Engineer: The target is a DUF1934 domain-containing protein from Bacillota.

Target sequence: MGDIMNKNVLIKVKGIQGSLVEDDAIEMITTGQYFEKNGKTYIKYEDTALDEDVVTSTTIKIDAAQVSVLRFGATNTQLIFEKNQEHFTPYETPFGVFEIFLRTTDIQFHREIDKVTLNVAYNIEVNHTGAIASNFQVEVTNQM

Starting minibinder: SAKREARKIILKYVIRFRGVLGPALREKARRPDAVLPYNPPTDVQYPILVTFLRDPKLRASFVRKANLSPEEAREAKEAVEELDR

Backbone model:
């Protein structure tokens, strides 16, 4: 099969926390890397949108039914998404450790020629303060 | 809707919240002309801010460290109360 994705790609990240209404969505477009290794798909990019002195690196790993999002920067997080599963992760801040509870309701991953899309729908709850419906979408295309 | 507007208000304060979380961002986040930064849904800053605004002690800490005016503090508090209504 001819490869459809270059390693260097254009990445669009879009999503909503606390609303499913499209006009509340926030979108980022950046360049990054796309590759497959050991049957897993990796999408990597860096984010300096507000703070040029602090770079946050993001790795999205897609492994069968599980999606993990690893962020390193001003704060470090690992979010694990798996359809109809609940995942718990600590989140460190200067004010203490917050407990993040994720319940994933849907994951859609599609590979097409020259385009990869990932959609994740989930509920997030922090320190037992009530769940917030959220989603994110990632679109990866070849950089020309 | 009232909840949609409340959510937009809270998102406005995400910039200020990033400044509290990361000292390097604090000065940029305090400017009255600060642009709402990219806040990807792969980041948890919005739900953490909601948690801060729900808890009176954390909210007071946020108001102090982010240097919110009394008007701003009232606006943020009322927005999260609307989400919880």

Analyst: All structures and effects discussed here are computed, not measured experimentally.

Engineer: What does Pro41→Phe/Tyr46→Thr do to the binder?

Analyst: It is disfavored by the calculation. In binder helix 3, Pro41 rests on target Gly15 and Phe136, and Tyr46 on target Gln17 and Ile132. The variant cannot be placed reliably, so neither mutation can be singled out.

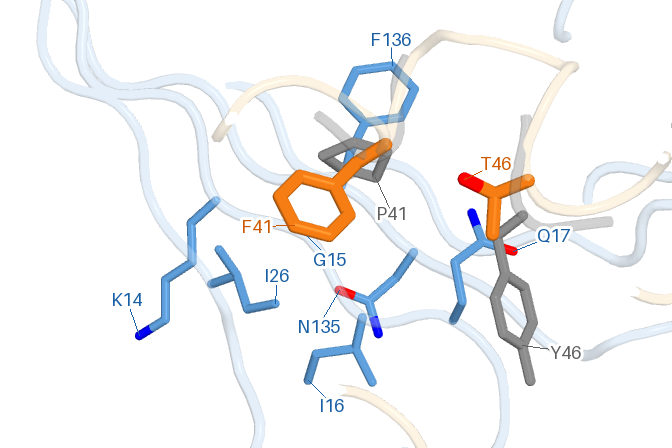
Pro41→Phe/Tyr46→Thr near target Gly15, Gln17 and Phe136, with old side chains gray, new ones orange and target residues blue. Dashes in these pictures mark polar contacts in a single prediction; the text counts only contacts that most of the models share.

Engineer: And Tyr38→Phe/Asn39→Val, in the loop before that helix?

Analyst: Predicted affinity is lower. Binder Tyr38 lies against target Ile26 and Met28, while Asn39 only grazes the surface. Both mutations remove polar groups, but the binding geometry becomes too uncertain to explain the loss.

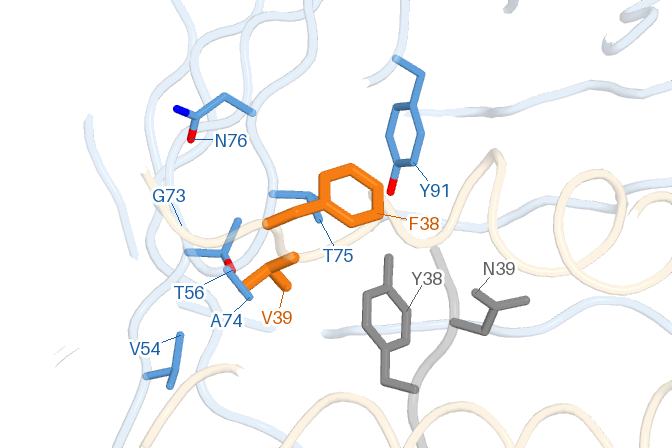
Tyr38→Phe/Asn39→Val overlaid on the parent pose, with target Thr75 and Tyr91.

Engineer: How about Tyr38→Val/Thr51→Asn?

Analyst: The predicted effect is negative. The binder gives up its loop ring and the threonine that touches target Val126 and hydrogen-bonds to Thr129. Either could matter, as the replacements' contacts are unresolved.

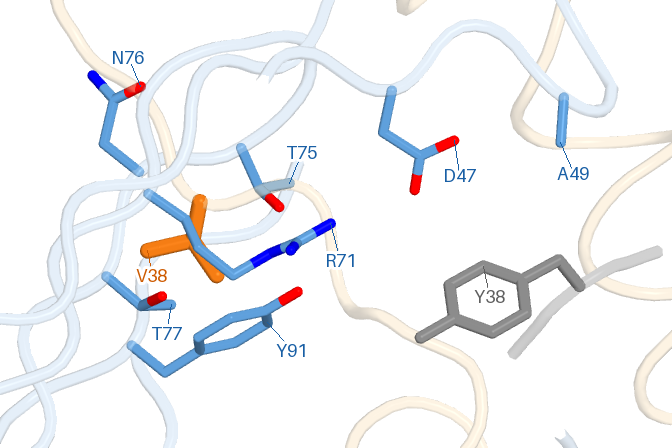
Tyr38→Val overlaid on the parent pose, with target Arg71 and Tyr91.

Engineer: What about Lys8→His in helix 1?

Analyst: It is predicted to be tolerated, without gain. The lysine only brushes target Asp24 and histidine makes no lasting contact, so there is probably little to lose.

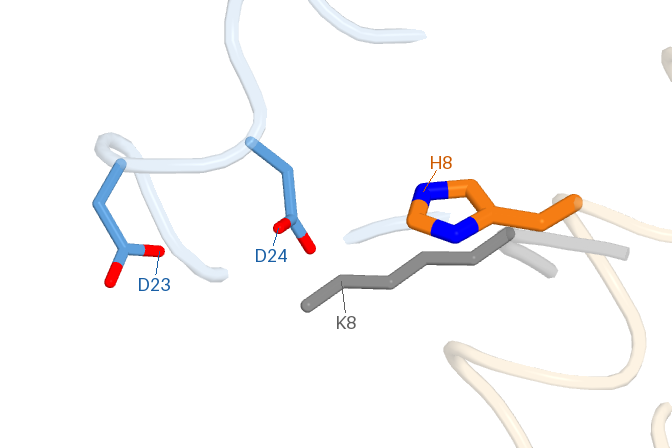
Lys8→His beside target Asp23 and Asp24.

Engineer: How does Pro47→Trp fare?

Analyst: It is predicted to be damaging. The binder's proline sits against target Ile124. Tryptophan may be too bulky there, though no dependable pose confirms that.

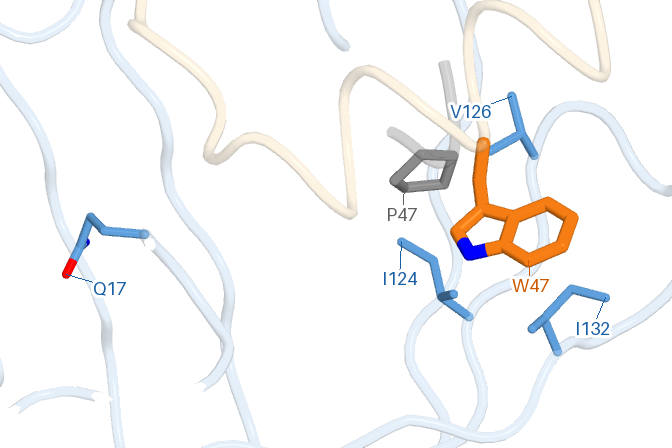
Pro47→Trp with target Ile124, Val126 and Ile132.

Engineer: And Tyr46→Arg/Arg54→Tyr?

Analyst: The calculation disfavors it. Binder helix 3 loses the ring lying on target Gln17 and Ile132, and the arginine that hydrogen-bonds to the backbone of target Thr129. Where the new side chains settle is unclear.

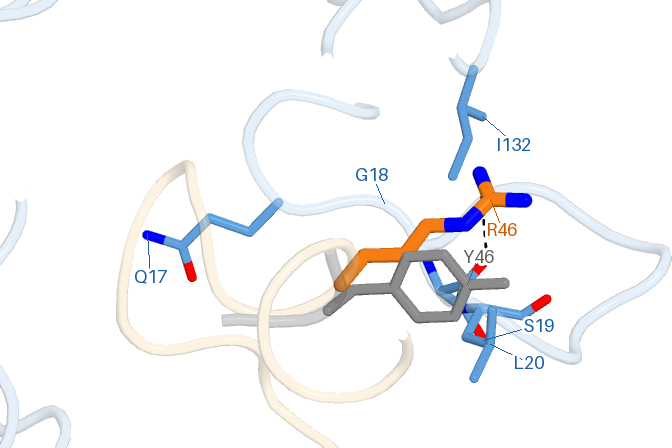
Tyr46→Arg near target Gln17 and Ile132.

Engineer: What happens with Lys65→Phe in helix 4?

Analyst: Predicted affinity drops. The lysine leans on target Phe95, a plausible partner for another ring, yet the variant has no trustworthy placement. The contacts do not explain this.

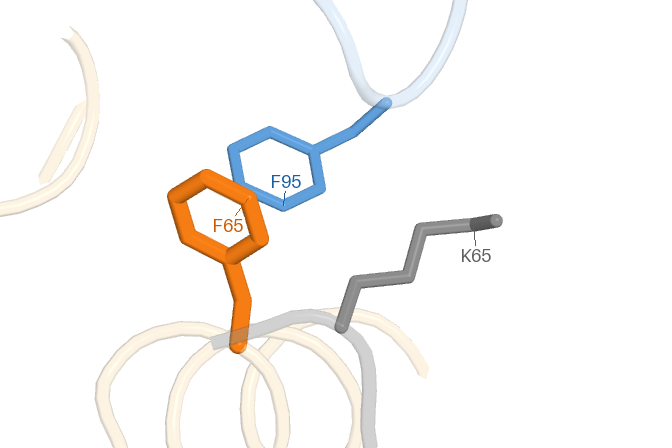
Lys65→Phe beside target Phe95.

Engineer: The next step is Leu21→Tyr/Asp43→Asn.

Analyst: Its predicted effect is negative. Binder Leu21 touches target Thr93, and Asp43 forms a salt bridge with target Arg71. Neutral asparagine cannot keep that pairing, but with the pose uncertain, the larger tyrosine could equally be responsible.

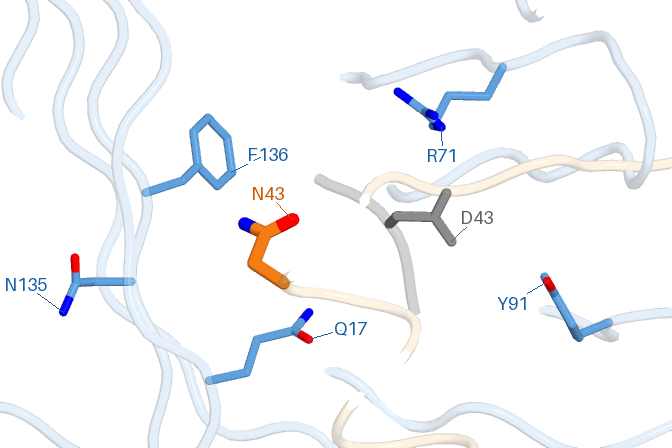
Asp43→Asn overlaid on the parent pose, with target Gln17 and Arg71.

Engineer: What of Arg18→Phe/Val44→Met?

Analyst: This pair is predicted to be damaging. Binder Arg18 meets target Leu50, while Val44 nestles among target Leu79, Tyr91, Ile100 and Ile124. The longer methionine may overfill that hydrophobic pocket, although the new contacts are unknown.

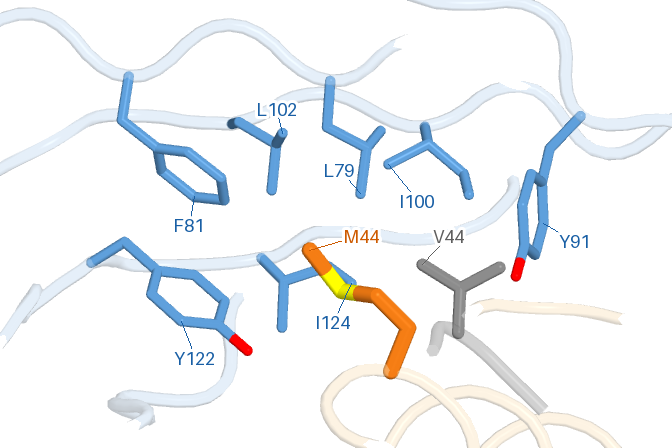
Val44→Met among target Leu79, Tyr91, Ile100 and Ile124.

Engineer: And Asn39→Ser/Tyr46→His?

Analyst: It is disfavored, so the starting design remains the parent sequence. Binder Asn39 makes little contact, and histidine may cover target Gln17 and Ile132 less well than tyrosine. Without a reliable pose, that stays a guess.

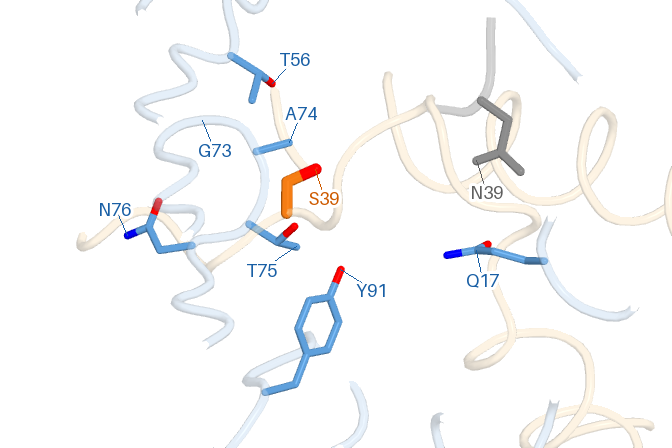
Asn39→Ser overlaid on the parent pose, with target Gln17 and Thr75.

Engineer: What does Pro41→Glu/Phe52→Ile do?

Analyst: Predicted affinity is far higher, and this becomes the parent sequence. The binder shifts, and Glu41 trades proline's contacts for a salt bridge with target Arg71 and hydrogen bonds to Thr75 and Tyr91. Binder Ile52 touches target Phe95 and Phe98, as phenylalanine does. The new polar network is the likelier cause, though neither mutation is isolated.

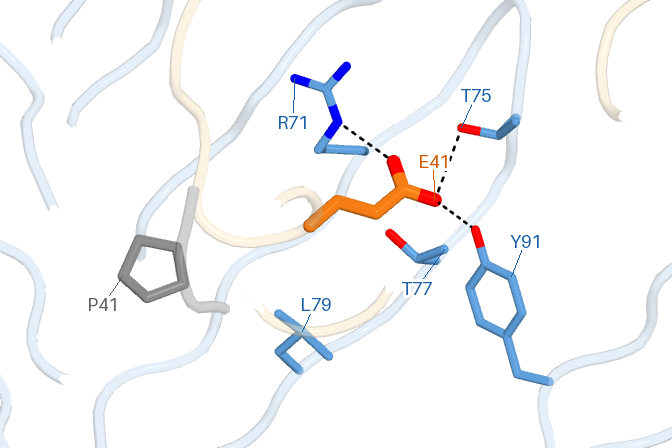
Pro41→Glu with target Arg71, Thr75 and Tyr91, the old binder overlaid on the new pose.

Engineer: From there, Arg7→Lys/Glu41→Lys?

Analyst: The calculation strongly disfavors it. Either residue at binder position 7 touches target Leu20, but Lys41 puts a positive charge beside target Arg71. Replacing a salt bridge with repulsion probably explains much of the loss.

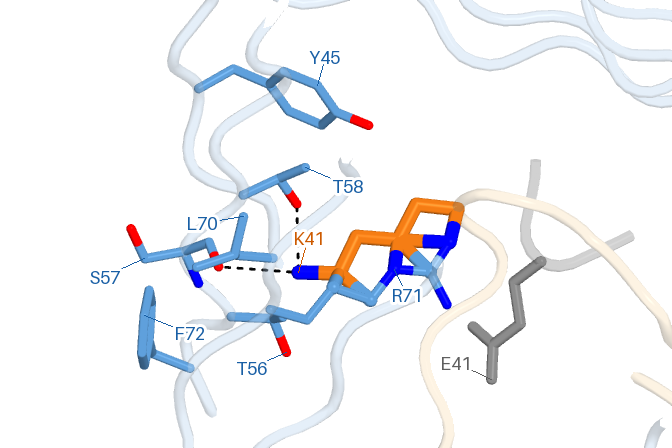
Glu41→Lys with target Thr58 and Arg71, the old binder overlaid on the new pose.

Engineer: How about Leu21→Tyr/Phe62→Trp?

Analyst: Predicted affinity is lower. In the parent sequence, Leu21 now contacts target Thr75, Tyr91 and Thr93. Tyrosine exchanges the latter two for Pro94, perhaps a poorer fit. Binder position 62 stays on target Phe95, though its larger ring may also contribute.

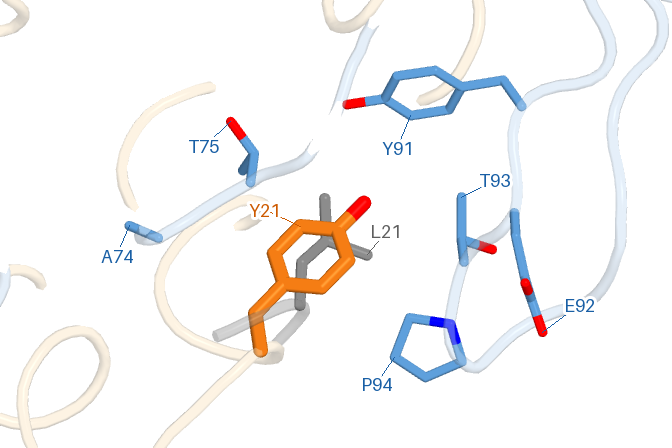
Leu21→Tyr near target Thr75, Tyr91, Thr93 and Pro94.

Engineer: And Pro47→Ala/Ile48→Val?

Analyst: This step is predicted to be advantageous, and both mutations carry forward. Binder position 47 moves from target Val126 to Ile124. The smaller Val48 keeps target Phe98 and Val126 but loses Tyr91 and Ile100. These contacts do not clearly explain the gain; removing a proline may relax helix 3.

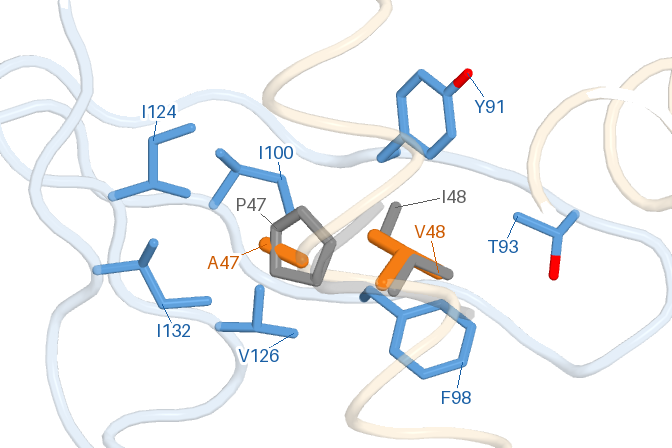
Pro47→Ala/Ile48→Val with target Phe98, Ile124 and Val126.

Engineer: What comes of Leu21→Phe/Asp43→Ser?

Analyst: The predicted effect is neutral, so the parent sequence stays. Binder Phe21 keeps target Thr93 and swaps Tyr91 for Thr75 and Pro94. Serine packs less than aspartate but retains its hydrogen bonds to target Gln17 and Tyr122, suggesting that charge is dispensable here in this pose.

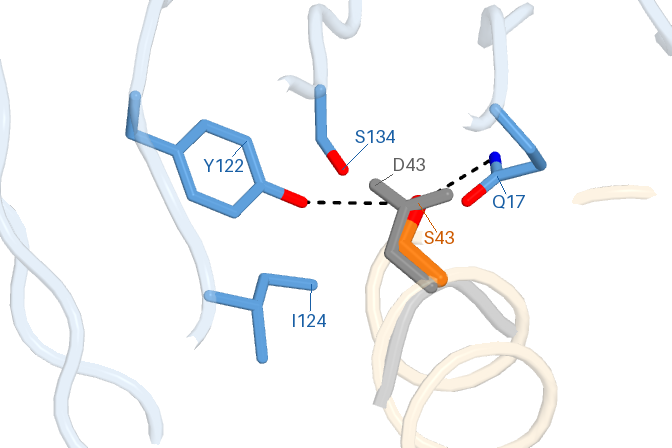
Asp43→Ser with target Gln17, Tyr122 and Ser134.

Engineer: And Lys8→Arg/Ala47→Gln?

Analyst: It is predicted to be tolerated but is not kept. Arginine preserves the salt bridge that binder Lys8 now makes with target Asp24. Glutamine reaches target Ile132 as well as Ile124, a gain possibly offset by contacts lost elsewhere.

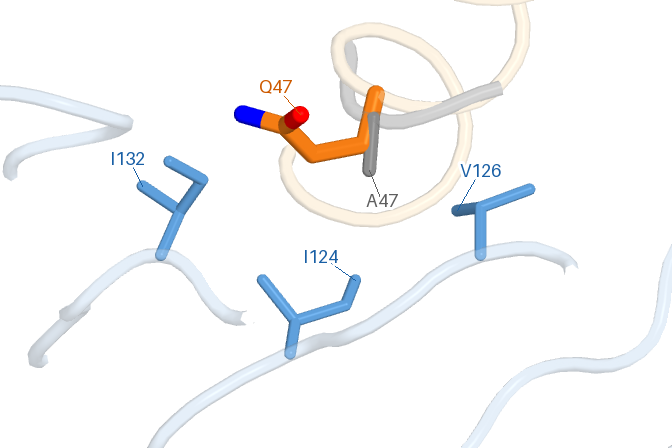
Ala47→Gln near target Ile124 and Ile132.

Engineer: What about Pro37→Ser/Pro40→Tyr?

Analyst: The predicted effect is strongly negative. Serine only skims target Met28 and Ala49, where binder Pro37 rests. Tyr40 keeps proline's partners, target Val69 and Phe136, and adds others, including a hydrogen bond to target Tyr45. However, binder helix 1 loses contacts with target Thr93, Pro94 and Phe95. The ring may wedge the binder out of position, or losing the prolines may loosen the loop.

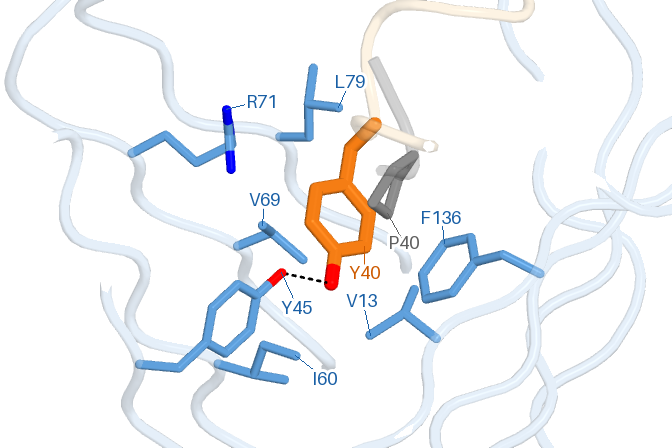
Pro40→Tyr among target Tyr45, Val69 and Phe136.

Engineer: How does Gly22→Asn fare?

Analyst: It is favored by the calculation and is kept. Glycine, in the loop after binder helix 1, has no stable partner. Asparagine lies against target Ala74 and hydrogen-bonds to its backbone, plausibly anchoring the loop.

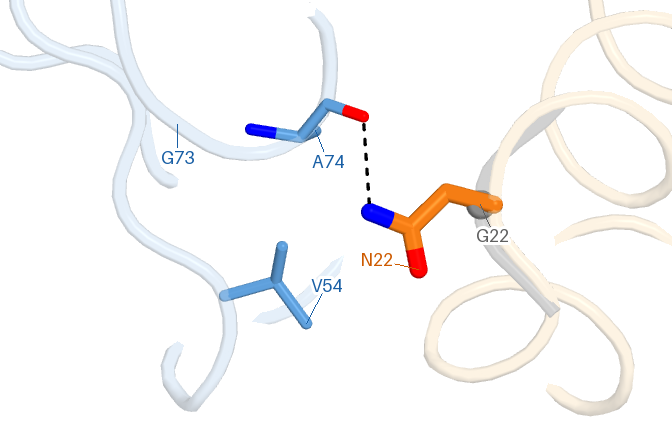
Gly22→Asn near target Val54, Gly73 and Ala74.

Engineer: Which design is best overall?

Analyst: The one carrying Gly22→Asn/Pro41→Glu/Pro47→Ala/Ile48→Val/Phe52→Ile, which has a confidently modelled interface and far higher predicted affinity than the start.

Its sequence: SAKREARKIILKYVIRFRGVLNPALREKARRPDAVLPYNPETDVQYAVLVTILRDPKLRASFVRKANLSPEEAREAKEAVEELDR

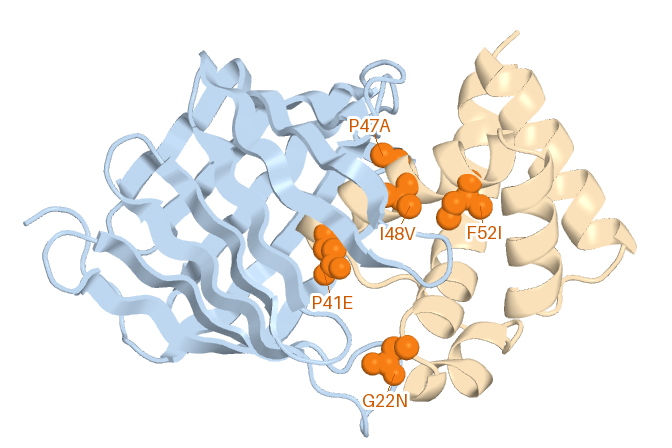
The final complex, with the target pale blue, the binder pale orange and side chains that differ from the start as orange spheres.

Engineer: What does this target want from a binder?

Analyst: The predictions favor polar anchors beside compact hydrophobic side chains on helix 3. Binder Glu41 pairs with target Arg71, and position 43 suits a small hydrogen-bonding partner for target Gln17 and Tyr122. Binder Val44, Ala47, Val48 and Ile52 cover the target surface formed by Leu79, Tyr91, Phe95, Phe98, Ile100, Ile124 and Val126.

Around that core, the favored binder has Tyr38 against target Ile26, Leu21 on target Tyr91 and Thr93, Asn22 at the backbone of target Ala74, and a positive residue at position 8 for target Asp24.

The calculations argue against tryptophan at binder position 47 and phenylalanine at 65, at least in the starting design. With less certainty, because the mutations come in pairs, they also discourage a positive charge at 41, tyrosine at 21, methionine at 44, and replacing Pro37, Tyr38, Pro40 or Tyr46.